# Sequence changes in a nanobody designed against bacterial thioredoxin

The target is bacterial thioredoxin: MNKNTTYTVLTDANFQQEVLEYPGPVLVAFGADWCGTCRIIEPILERLEAEYKGRIKFGKLDVYHNERTAEAYAMAKLPTLIFFKDGQVMDHIIGVASEKVIAAKLRSLL

The starting nanobody, numbered sequentially along its chain, is: QVQLVESGGGLVQAGGSLRLSCAASGYTSSLKEMGWYRQAPGKERELVAGIVIENGETYYADSVKGRFTISRDNAKNTVYLQMNSLKPEDTAVYYCAARSEGRGIKFYWGQGTQVTVSS

The two are predicted to dock like this:
């Protein structure tokens, strides 16, 4: 998995604390190292993380290594983006989407 | 269930070329991507190249861009890795990998084929 130090690396062990108990907006990217479609959105998410730094928390979860969380959110397709605010799911995107679509949903969390 | 069988590995001198093949069999209609990973002794398995089945988009590790080309024969559910300008650093066991989607996300690996590049 790409080790982008600006993203929170989410696991089955820390998801509750880092996402569900986090006060404010979080974008969680569900993916895997060996997921070509995930790599398509990766540069988009890097640009958006930089733009929304300090306003929206970004996290990554590898579904291959974190089966409990992947099952809890019924992960059946990658990539999947889930938009949280104050621990509640506000929106999601299943599959590849444009930067414009992702950015619009990020703005709706602010 | 999906089975992956690699072939084409071997010994080659630096600067040479090899072509790897990976044939997929079994329940292949659910596959969304196929690709190649490699693992050198004492190192973690790393991505080399992949191809998205639906649209043919390809992606590569930075270390192989411009030297390796992944391609796919749709009719045979086979992917190929053309490896040119090989370096000793490319020495590894190369694994075919595939990912499926549906009622869950599943990952499949082949047995691996050894590529050894001598200086």
């Amino acid at each position: 998995m790409n080790k982008n130090t600006t993203y929170t690396v989410l696991t089955d062990a820390n998801f509750q604390q880092e996402v569900l108990e986090y006060p404010g907006p979080v974008l969680v990217a569900f993916g895997a190292d060996w997921c070509g479609t995930c790599r398509i959105i990766e540069p988009i998410l890097e640009r958006l993380e930089a733009e929304y730094k300090g306003r929206i928390k970004f996290g990554k979860l590898d579904v291959y290594h974190n089966e409990r969380t992947a099952e809890a959110y019924a992960m059946a397709k990658l990539p999947t983006l889930i938009f949280f605010k104050d621990g509640q799911v506000m929106d999601h995107i299943i599959g590849v989407a444009s930067e414009k679509v992702i950015a619009a949903k990020l703005r709706s969390l602010l | 269930q999906v089975q992956l069988v690699e072939s084409g590995g071997g010994l080659v001198q630096a600067g040479g070329s090899l072509r790897l093949s990976c044939a997929a069999s079994g329940y292949t209609s659910s596959l969304k991507e196929m690709g190649w990973y490699r693992q050198a002794p004492g190192k973690e398995r790393e991505l080399v190249a992949g191809i998205v089945i639906e649209n043919g988009e390809t992606y590569y590790a930075d270390s192989v861009k411009g030297r390796f080309t992944i391609s796919r024969d749709n009719a045979k559910n086979t992917v190929y890795l053309q490896m040119n300008s090989l370096k000793p650093e490319d020495t590894a066991v190369y694994y075919c990998a595939a990912r499926s989607e549906g009622r869950g996300i599943k990952f499949y690996w082949g047995q691996g084929t050894q590529v050894t590049v001598s200086s």

All structures and effects on binding described here come from computation, and none has been measured.

## Design 1

Two changes are made in the binder's CDR3 loop: alanine 98 to glutamate and glycine 102 to aspartate. The starting nanobody, which serves as parent, has no reliable placement on the target, so the old contacts are unknown. The pair is predicted to be harmful and is dropped. The variant's placement is also uncertain, leaving no contacts to explain the result.

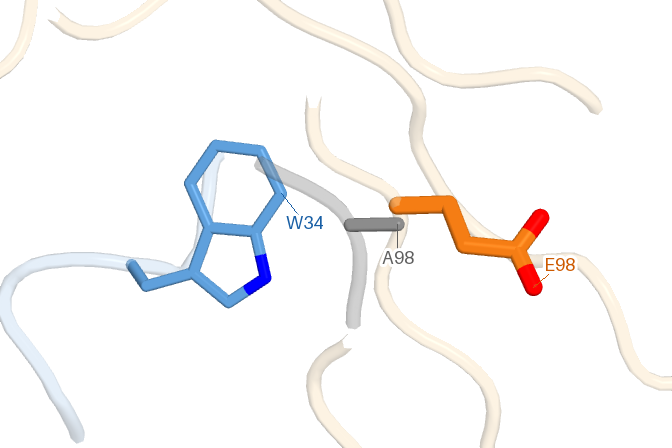
Alanine 98 to glutamate is shown with target Trp34, with the old side chain gray, the new one orange and target residues blue. Dashes in these pictures mark polar contacts in a single prediction; some don't hold up in repeat predictions, and the text doesn't count them.

## Design 2

The same parent, its contacts still undefined, takes alanine 97 to proline and glycine 104 to arginine. These changes are predicted to be helpful, and the design becomes the parent. Pro97 rests against target Trp34, while Arg104 touches target Ala74 and forms a salt bridge with target Glu71. Ring packing, charge pairing or both may settle the binder in place.

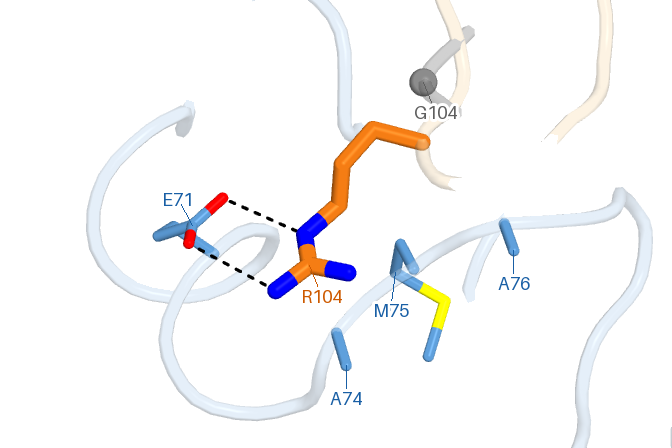
Glycine 104 to arginine is shown with target Glu71, Ala74, Met75 and Ala76.

## Design 3

This design combines valine 52 to isoleucine in CDR2 with arginine 99 to phenylalanine in CDR3. Val52 grazes target Gly36, and Arg99 lies against target Trp34 and Leu78. The combination is predicted to be helpful and is carried forward. Ile52 now sits firmly against target Gly36, Phe99 meets target Cys35, and binder Trp109 gains contact with target Trp34. Added nonpolar surface probably suits this largely hydrophobic patch, though neither change is isolated.

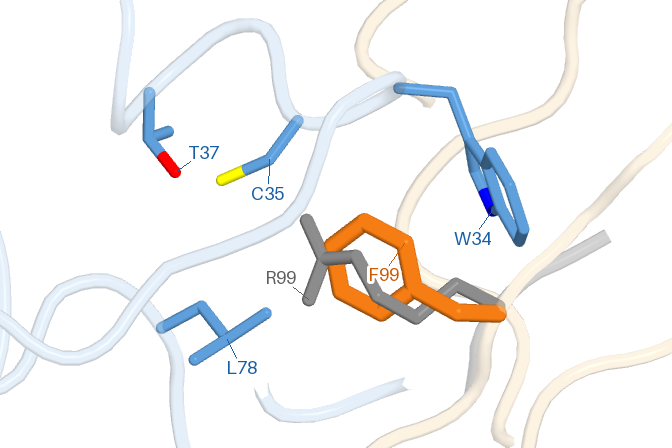
Arginine 99 to phenylalanine is shown with target Trp34, Cys35, Thr37 and Leu78.

## Design 4

The changes are lysine 32 to alanine in CDR1 and isoleucine 105 to valine in CDR3. Lys32 has no lasting target contact, whereas Ile105 lies along target Met75 to Leu78 and shares a backbone hydrogen bond with that methionine. Predicted to be helpful, both changes pass into the parent.

Val105 keeps the bond and gives up only the packing against target Met75. Elsewhere in the binder, Phe99 reaches target Leu78, Glu101 gains a salt bridge with target Lys77, and Gly102 bonds backbone to backbone with target Ala76. The smaller valine may let CDR3 seat more closely, although removing the lysine could also contribute.

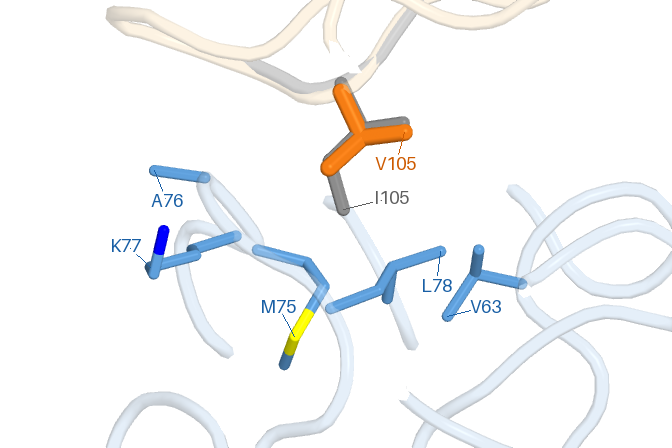
Isoleucine 105 to valine is shown with target Val63 and Met75 to Leu78.

## Design 5

Glutamate 33 to valine accompanies arginine 104 to threonine. Binder Glu33 touches target Cys35 and hydrogen-bonds to the backbone of target Gly36 and Thr37, while Arg104 pairs with target Glu71. The changes are predicted to be very harmful, and the parent stands. No reliable complex emerges, plausibly because valine's side chain cannot accept hydrogen bonds and threonine cannot form a salt bridge.

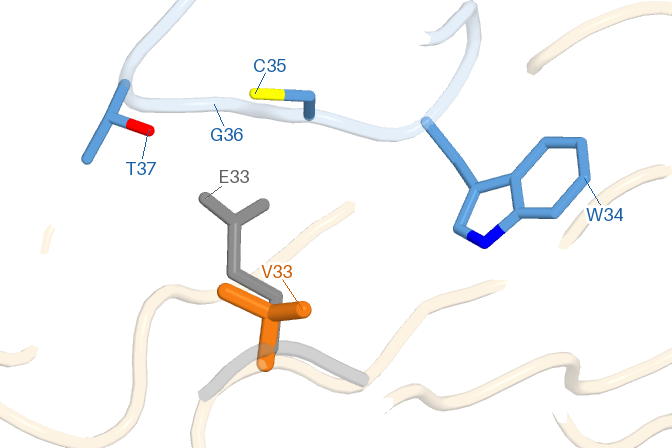
Glutamate 33 to valine is overlaid on the parent's pose, with target Trp34 to Thr37.

## Design 6

Here the changes are isoleucine 52 to valine and phenylalanine 107 to alanine. Ile52 contacts target Gly36, and Phe107 nestles among target Ala32, Trp34, Val63, Tyr64 and Leu78. The pair is predicted to be strongly harmful and is discarded. The binder can no longer be placed with confidence. A likely cause is that alanine leaves the ring's hydrophobic pocket unfilled, though the shorter residue at 52 may matter too.

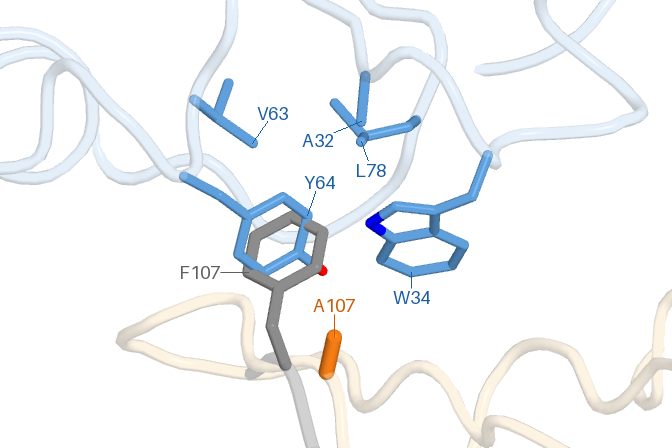
Phenylalanine 107 to alanine is shown with target Trp34, Val63, Tyr64 and Leu78.

## Design 7

Tyrosine 59 to lysine is paired with proline 97 to leucine. Tyr59 lies against target Gly36 and Arg39 and hydrogen-bonds to the glycine's backbone, while Pro97 touches target Trp34. The effect is predicted to be very harmful, so neither change is kept. Leu97 still meets the tryptophan, but Lys59 loses the hydrogen bond and brings a positive charge close to target Arg39, which probably repels it.

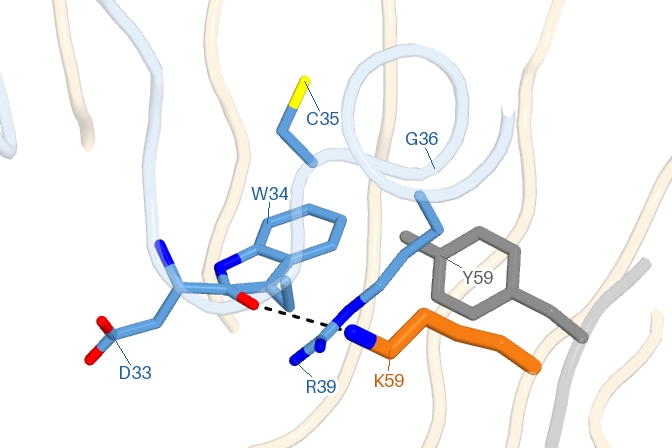
Tyrosine 59 to lysine is shown with target Asp33 to Gly36 and Arg39.

## Design 8

The parent receives glutamate 33 to methionine and phenylalanine 107 to isoleucine. Glu33 bonds to the target backbone at Gly36 and Thr37, and Phe107 fills the pocket beside target Trp34. These changes are predicted to be severely harmful and are set aside. No dependable pose remains, suggesting that hydrophobic bulk cannot stand in for the carboxylate, the flat ring or both.

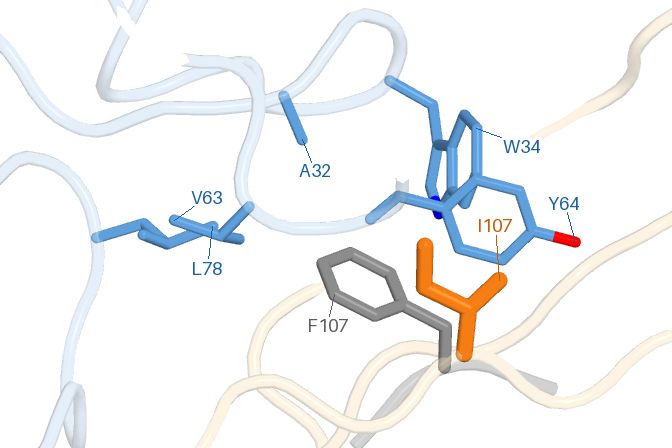
Phenylalanine 107 to isoleucine is overlaid on the parent's pose, with target Trp34, Tyr64 and Leu78.

## Design 9

Isoleucine 52 to leucine comes with arginine 104 to alanine. Ile52 touches target Gly36, and Arg104 engages target Glu71 and Ala74. Together they are predicted to be very harmful, leaving the parent unchanged. Leu52 contacts target Gly36 and Thr37, but Ala104 only brushes target Met75 and Ala76. The missing salt bridge probably accounts for part of the cost.

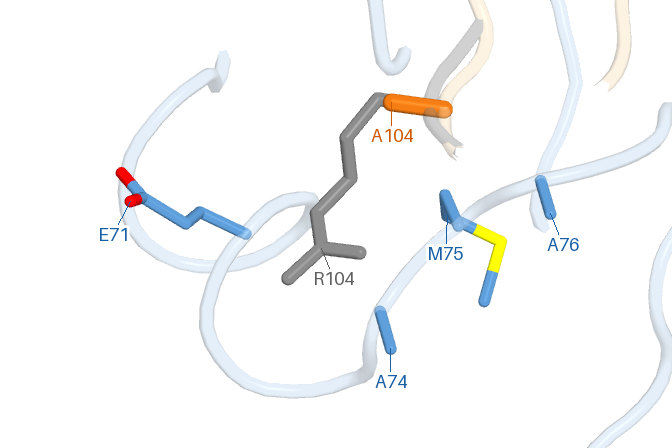
Arginine 104 to alanine is shown with target Glu71 and Ala74 to Ala76.

## Design 10

Neighbouring residues change, arginine 104 to proline and valine 105 to isoleucine. Arg104 pairs with target Glu71, and Val105 bonds to the backbone of target Met75. The combination is predicted to be harmful and is not retained. Both interactions disappear: Pro104 merely grazes target Met75, although Ile105 lies along target Met75 to Leu78. Binder Glu101 and Trp109 also lose hydrogen bonds to target Leu78 and Tyr64, respectively. New packing by binder Leu47, Ile52 and Arg103 apparently fails to compensate.

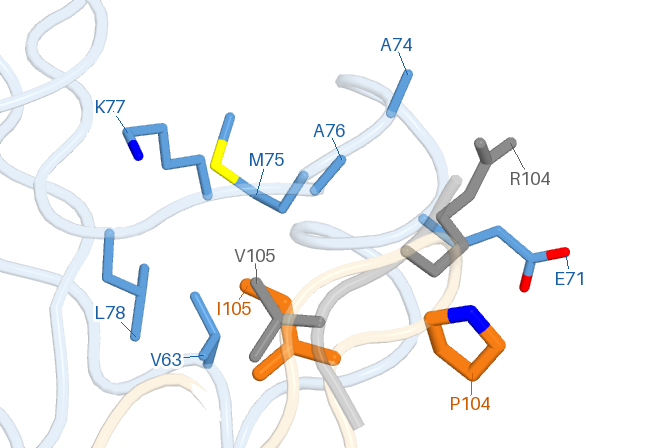
Arginine 104 to proline and valine 105 to isoleucine are shown with target Glu71 and Ala74 to Leu78.

## Design 11

The changes are phenylalanine 99 to leucine and phenylalanine 107 to serine. Both rings touch target Trp34 and Leu78, among other residues. Replacing them is predicted to be strongly harmful, and both stay in the parent. Leu99 retains only target Trp34, Ser107 only target Tyr64, and binder Glu101 loses its salt bridge. The smaller side chains probably leave the hydrophobic patch poorly covered.

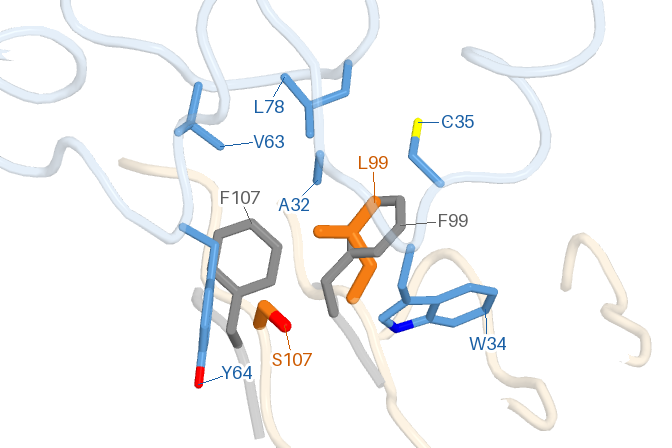
Phenylalanine 99 to leucine and phenylalanine 107 to serine are shown with target Trp34, Cys35, Tyr64 and Leu78.

## Design 12

Arginine 103 to proline joins arginine 104 to glycine. Arg103 only skims target Ala74 to Ala76, whereas Arg104 holds the salt bridge to target Glu71. This pair is predicted to be harmful and is dropped. Pro103 makes no lasting contact, and Gly104 scarcely reaches target Met75 and Ala76. The lost charge pair again offers a likely explanation.

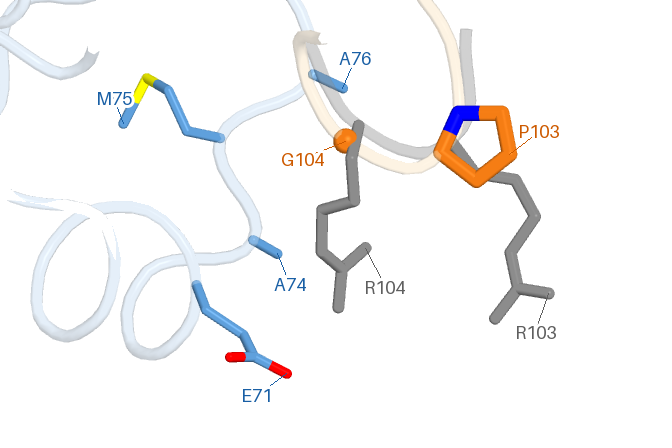
Arginine 103 to proline and arginine 104 to glycine are shown with target Glu71 and Ala74 to Ala76.

## Design 13

This design carries glutamate 101 to aspartate and glycine 102 to aspartate. Glu101 pairs with target Lys77 and bonds to the backbone of target Leu78, while Gly102 bonds to that of target Ala76. Predicted to be very harmful, the changes are discarded. Asp101 preserves the salt bridge, but both hydrogen bonds vanish. Charge alone seems insufficient, and glutamate's reach or glycine's flexibility may be needed.

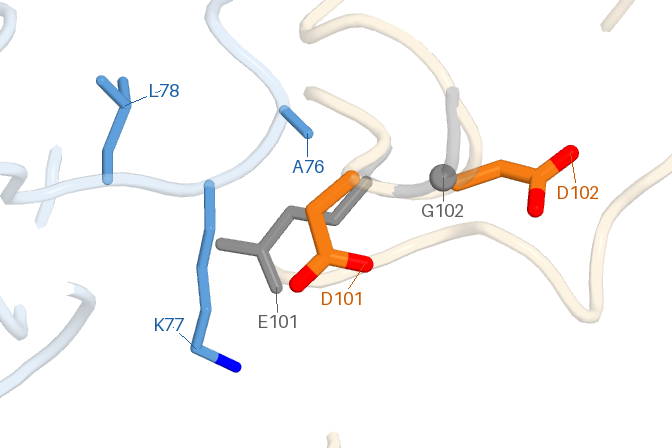
Glutamate 101 to aspartate and glycine 102 to aspartate are shown with target Ala76 to Leu78.

## Design 14

Tyrosine 59 to glutamate is combined with arginine 104 to tyrosine. Tyr59 contacts target Gly36 and Arg39, and Arg104 contacts target Glu71 and Ala74. The result is predicted to be severely harmful, so the parent remains. Glu59 gains a salt bridge with target Arg39 but loses the bond to target Gly36, and Tyr104 makes only glancing contact. The new charge pair apparently cannot repay these losses.

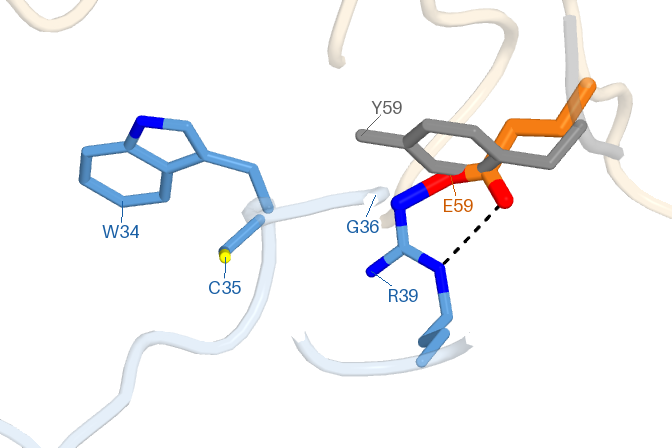
Tyrosine 59 to glutamate is shown with target Trp34 to Gly36 and Arg39.

## Design 15

Arginine 104 to isoleucine and phenylalanine 107 to leucine alter the residues facing target Glu71 and the target's Trp34 pocket, respectively. They are predicted to be very harmful and are not kept. The binder's position becomes uncertain, perhaps because isoleucine lacks the charge and leucine the broad aromatic face.

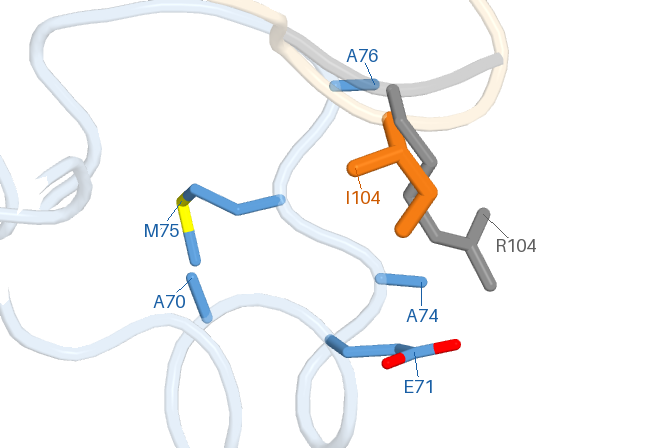
Arginine 104 to isoleucine is shown with target Ala70, Glu71 and Ala74 to Ala76.

## Design 16

Glutamate 101 to aspartate now accompanies phenylalanine 107 to isoleucine. Glu101 engages target Lys77 and Leu78, and Phe107 sits among target Trp34, Tyr64 and their neighbours. The pairing is predicted to be strongly harmful and is set aside. Without a trustworthy pose, shorter reach and poorer pocket filling are only possible explanations.

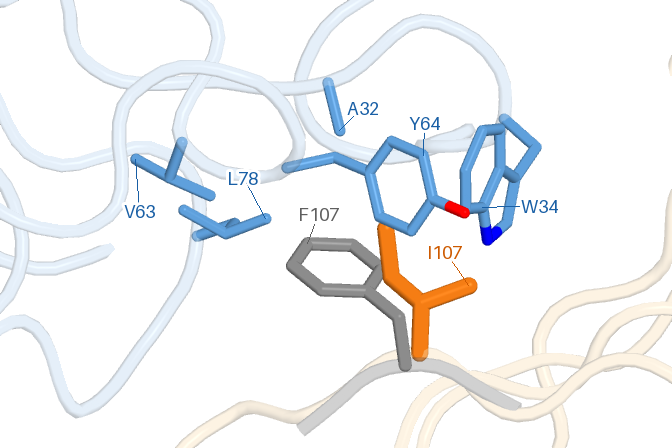
Phenylalanine 107 to isoleucine is overlaid on the parent's pose, with target Trp34, Val63 and Tyr64.

## Design 17

The changes are isoleucine 52 to leucine and valine 105 to threonine. Ile52 rests on target Gly36, and Val105 lies along target Ala76 to Leu78. They are predicted to be very harmful, and neither is adopted. No reliable placement is found. Threonine may bring a hydroxyl into a nonpolar contact, but Leu52 also features in design 9 and could share the blame.

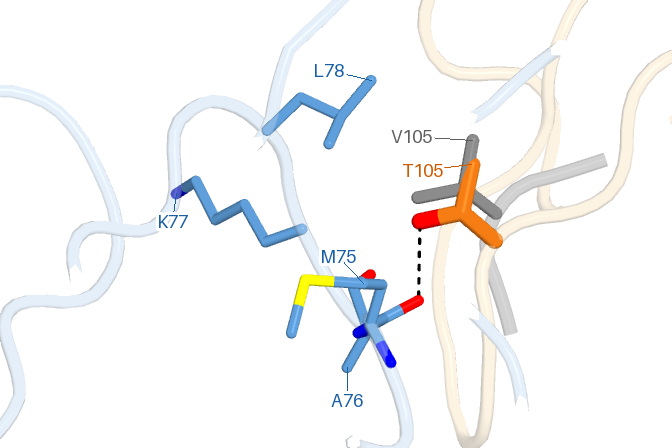
Valine 105 to threonine is shown with target Met75 to Leu78.

## Design 18

Glutamate 101 to phenylalanine comes with glycine 102 to serine. The old residues hydrogen-bond to target Leu78 and Ala76, respectively, and Glu101 also pairs with target Lys77. Their replacement is predicted to be severely harmful, and the parent is retained. The complex is too uncertain to interpret, though losing the carboxylate and restricting the loop are plausible causes.

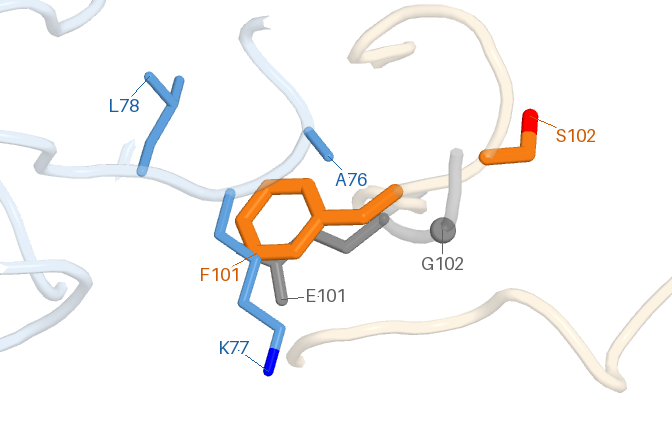
Glutamate 101 to phenylalanine and glycine 102 to serine are shown with target Ala76 to Leu78.

## What the predictions favor

Design 4 is the best overall, with a confidently modelled interface and far better predicted binding than the start. It carries Ala32, Ile52, Pro97, Phe99, Arg104 and Val105, and its sequence is: QVQLVESGGGLVQAGGSLRLSCAASGYTSSLAEMGWYRQAPGKERELVAGIIIENGETYYADSVKGRFTISRDNAKNTVYLQMNSLKPEDTAVYYCPAFSEGRRVKFYWGQGTQVTVSS

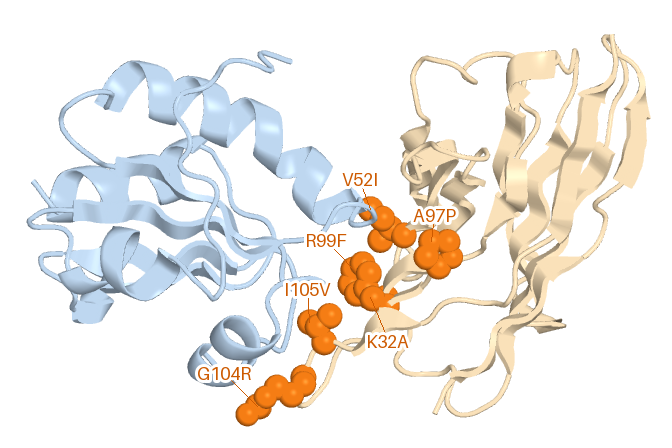
The final complex shows the target in pale blue, the binder in pale orange and the changed side chains as orange spheres.

The predictions favor a binder that surrounds target Trp34 with rings: Pro97, Phe99 and Phe107 from CDR3, and Tyr37 and Trp109 from the framework. Branched nonpolar residues, Ile52 and Val105, supply further packing.

Around this core, they favor polar groups that reach the target's backbone and complement its charges. Binder Glu33 and Tyr59 hydrogen-bond around target Gly36, while binder Glu101, Gly102 and Val105 bond along target Met75 to Leu78. A long acidic side chain at 101 meets target Lys77, and arginine at 104 meets target Glu71.

The predictions disfavor a nonaromatic residue at binder position 107, loss of charge at 33 or 104, a shorter acid at 101, any side chain at 102, and either lysine or glutamate in place of Tyr59. Because every design changes two residues, each of these preferences is inferred from paired changes.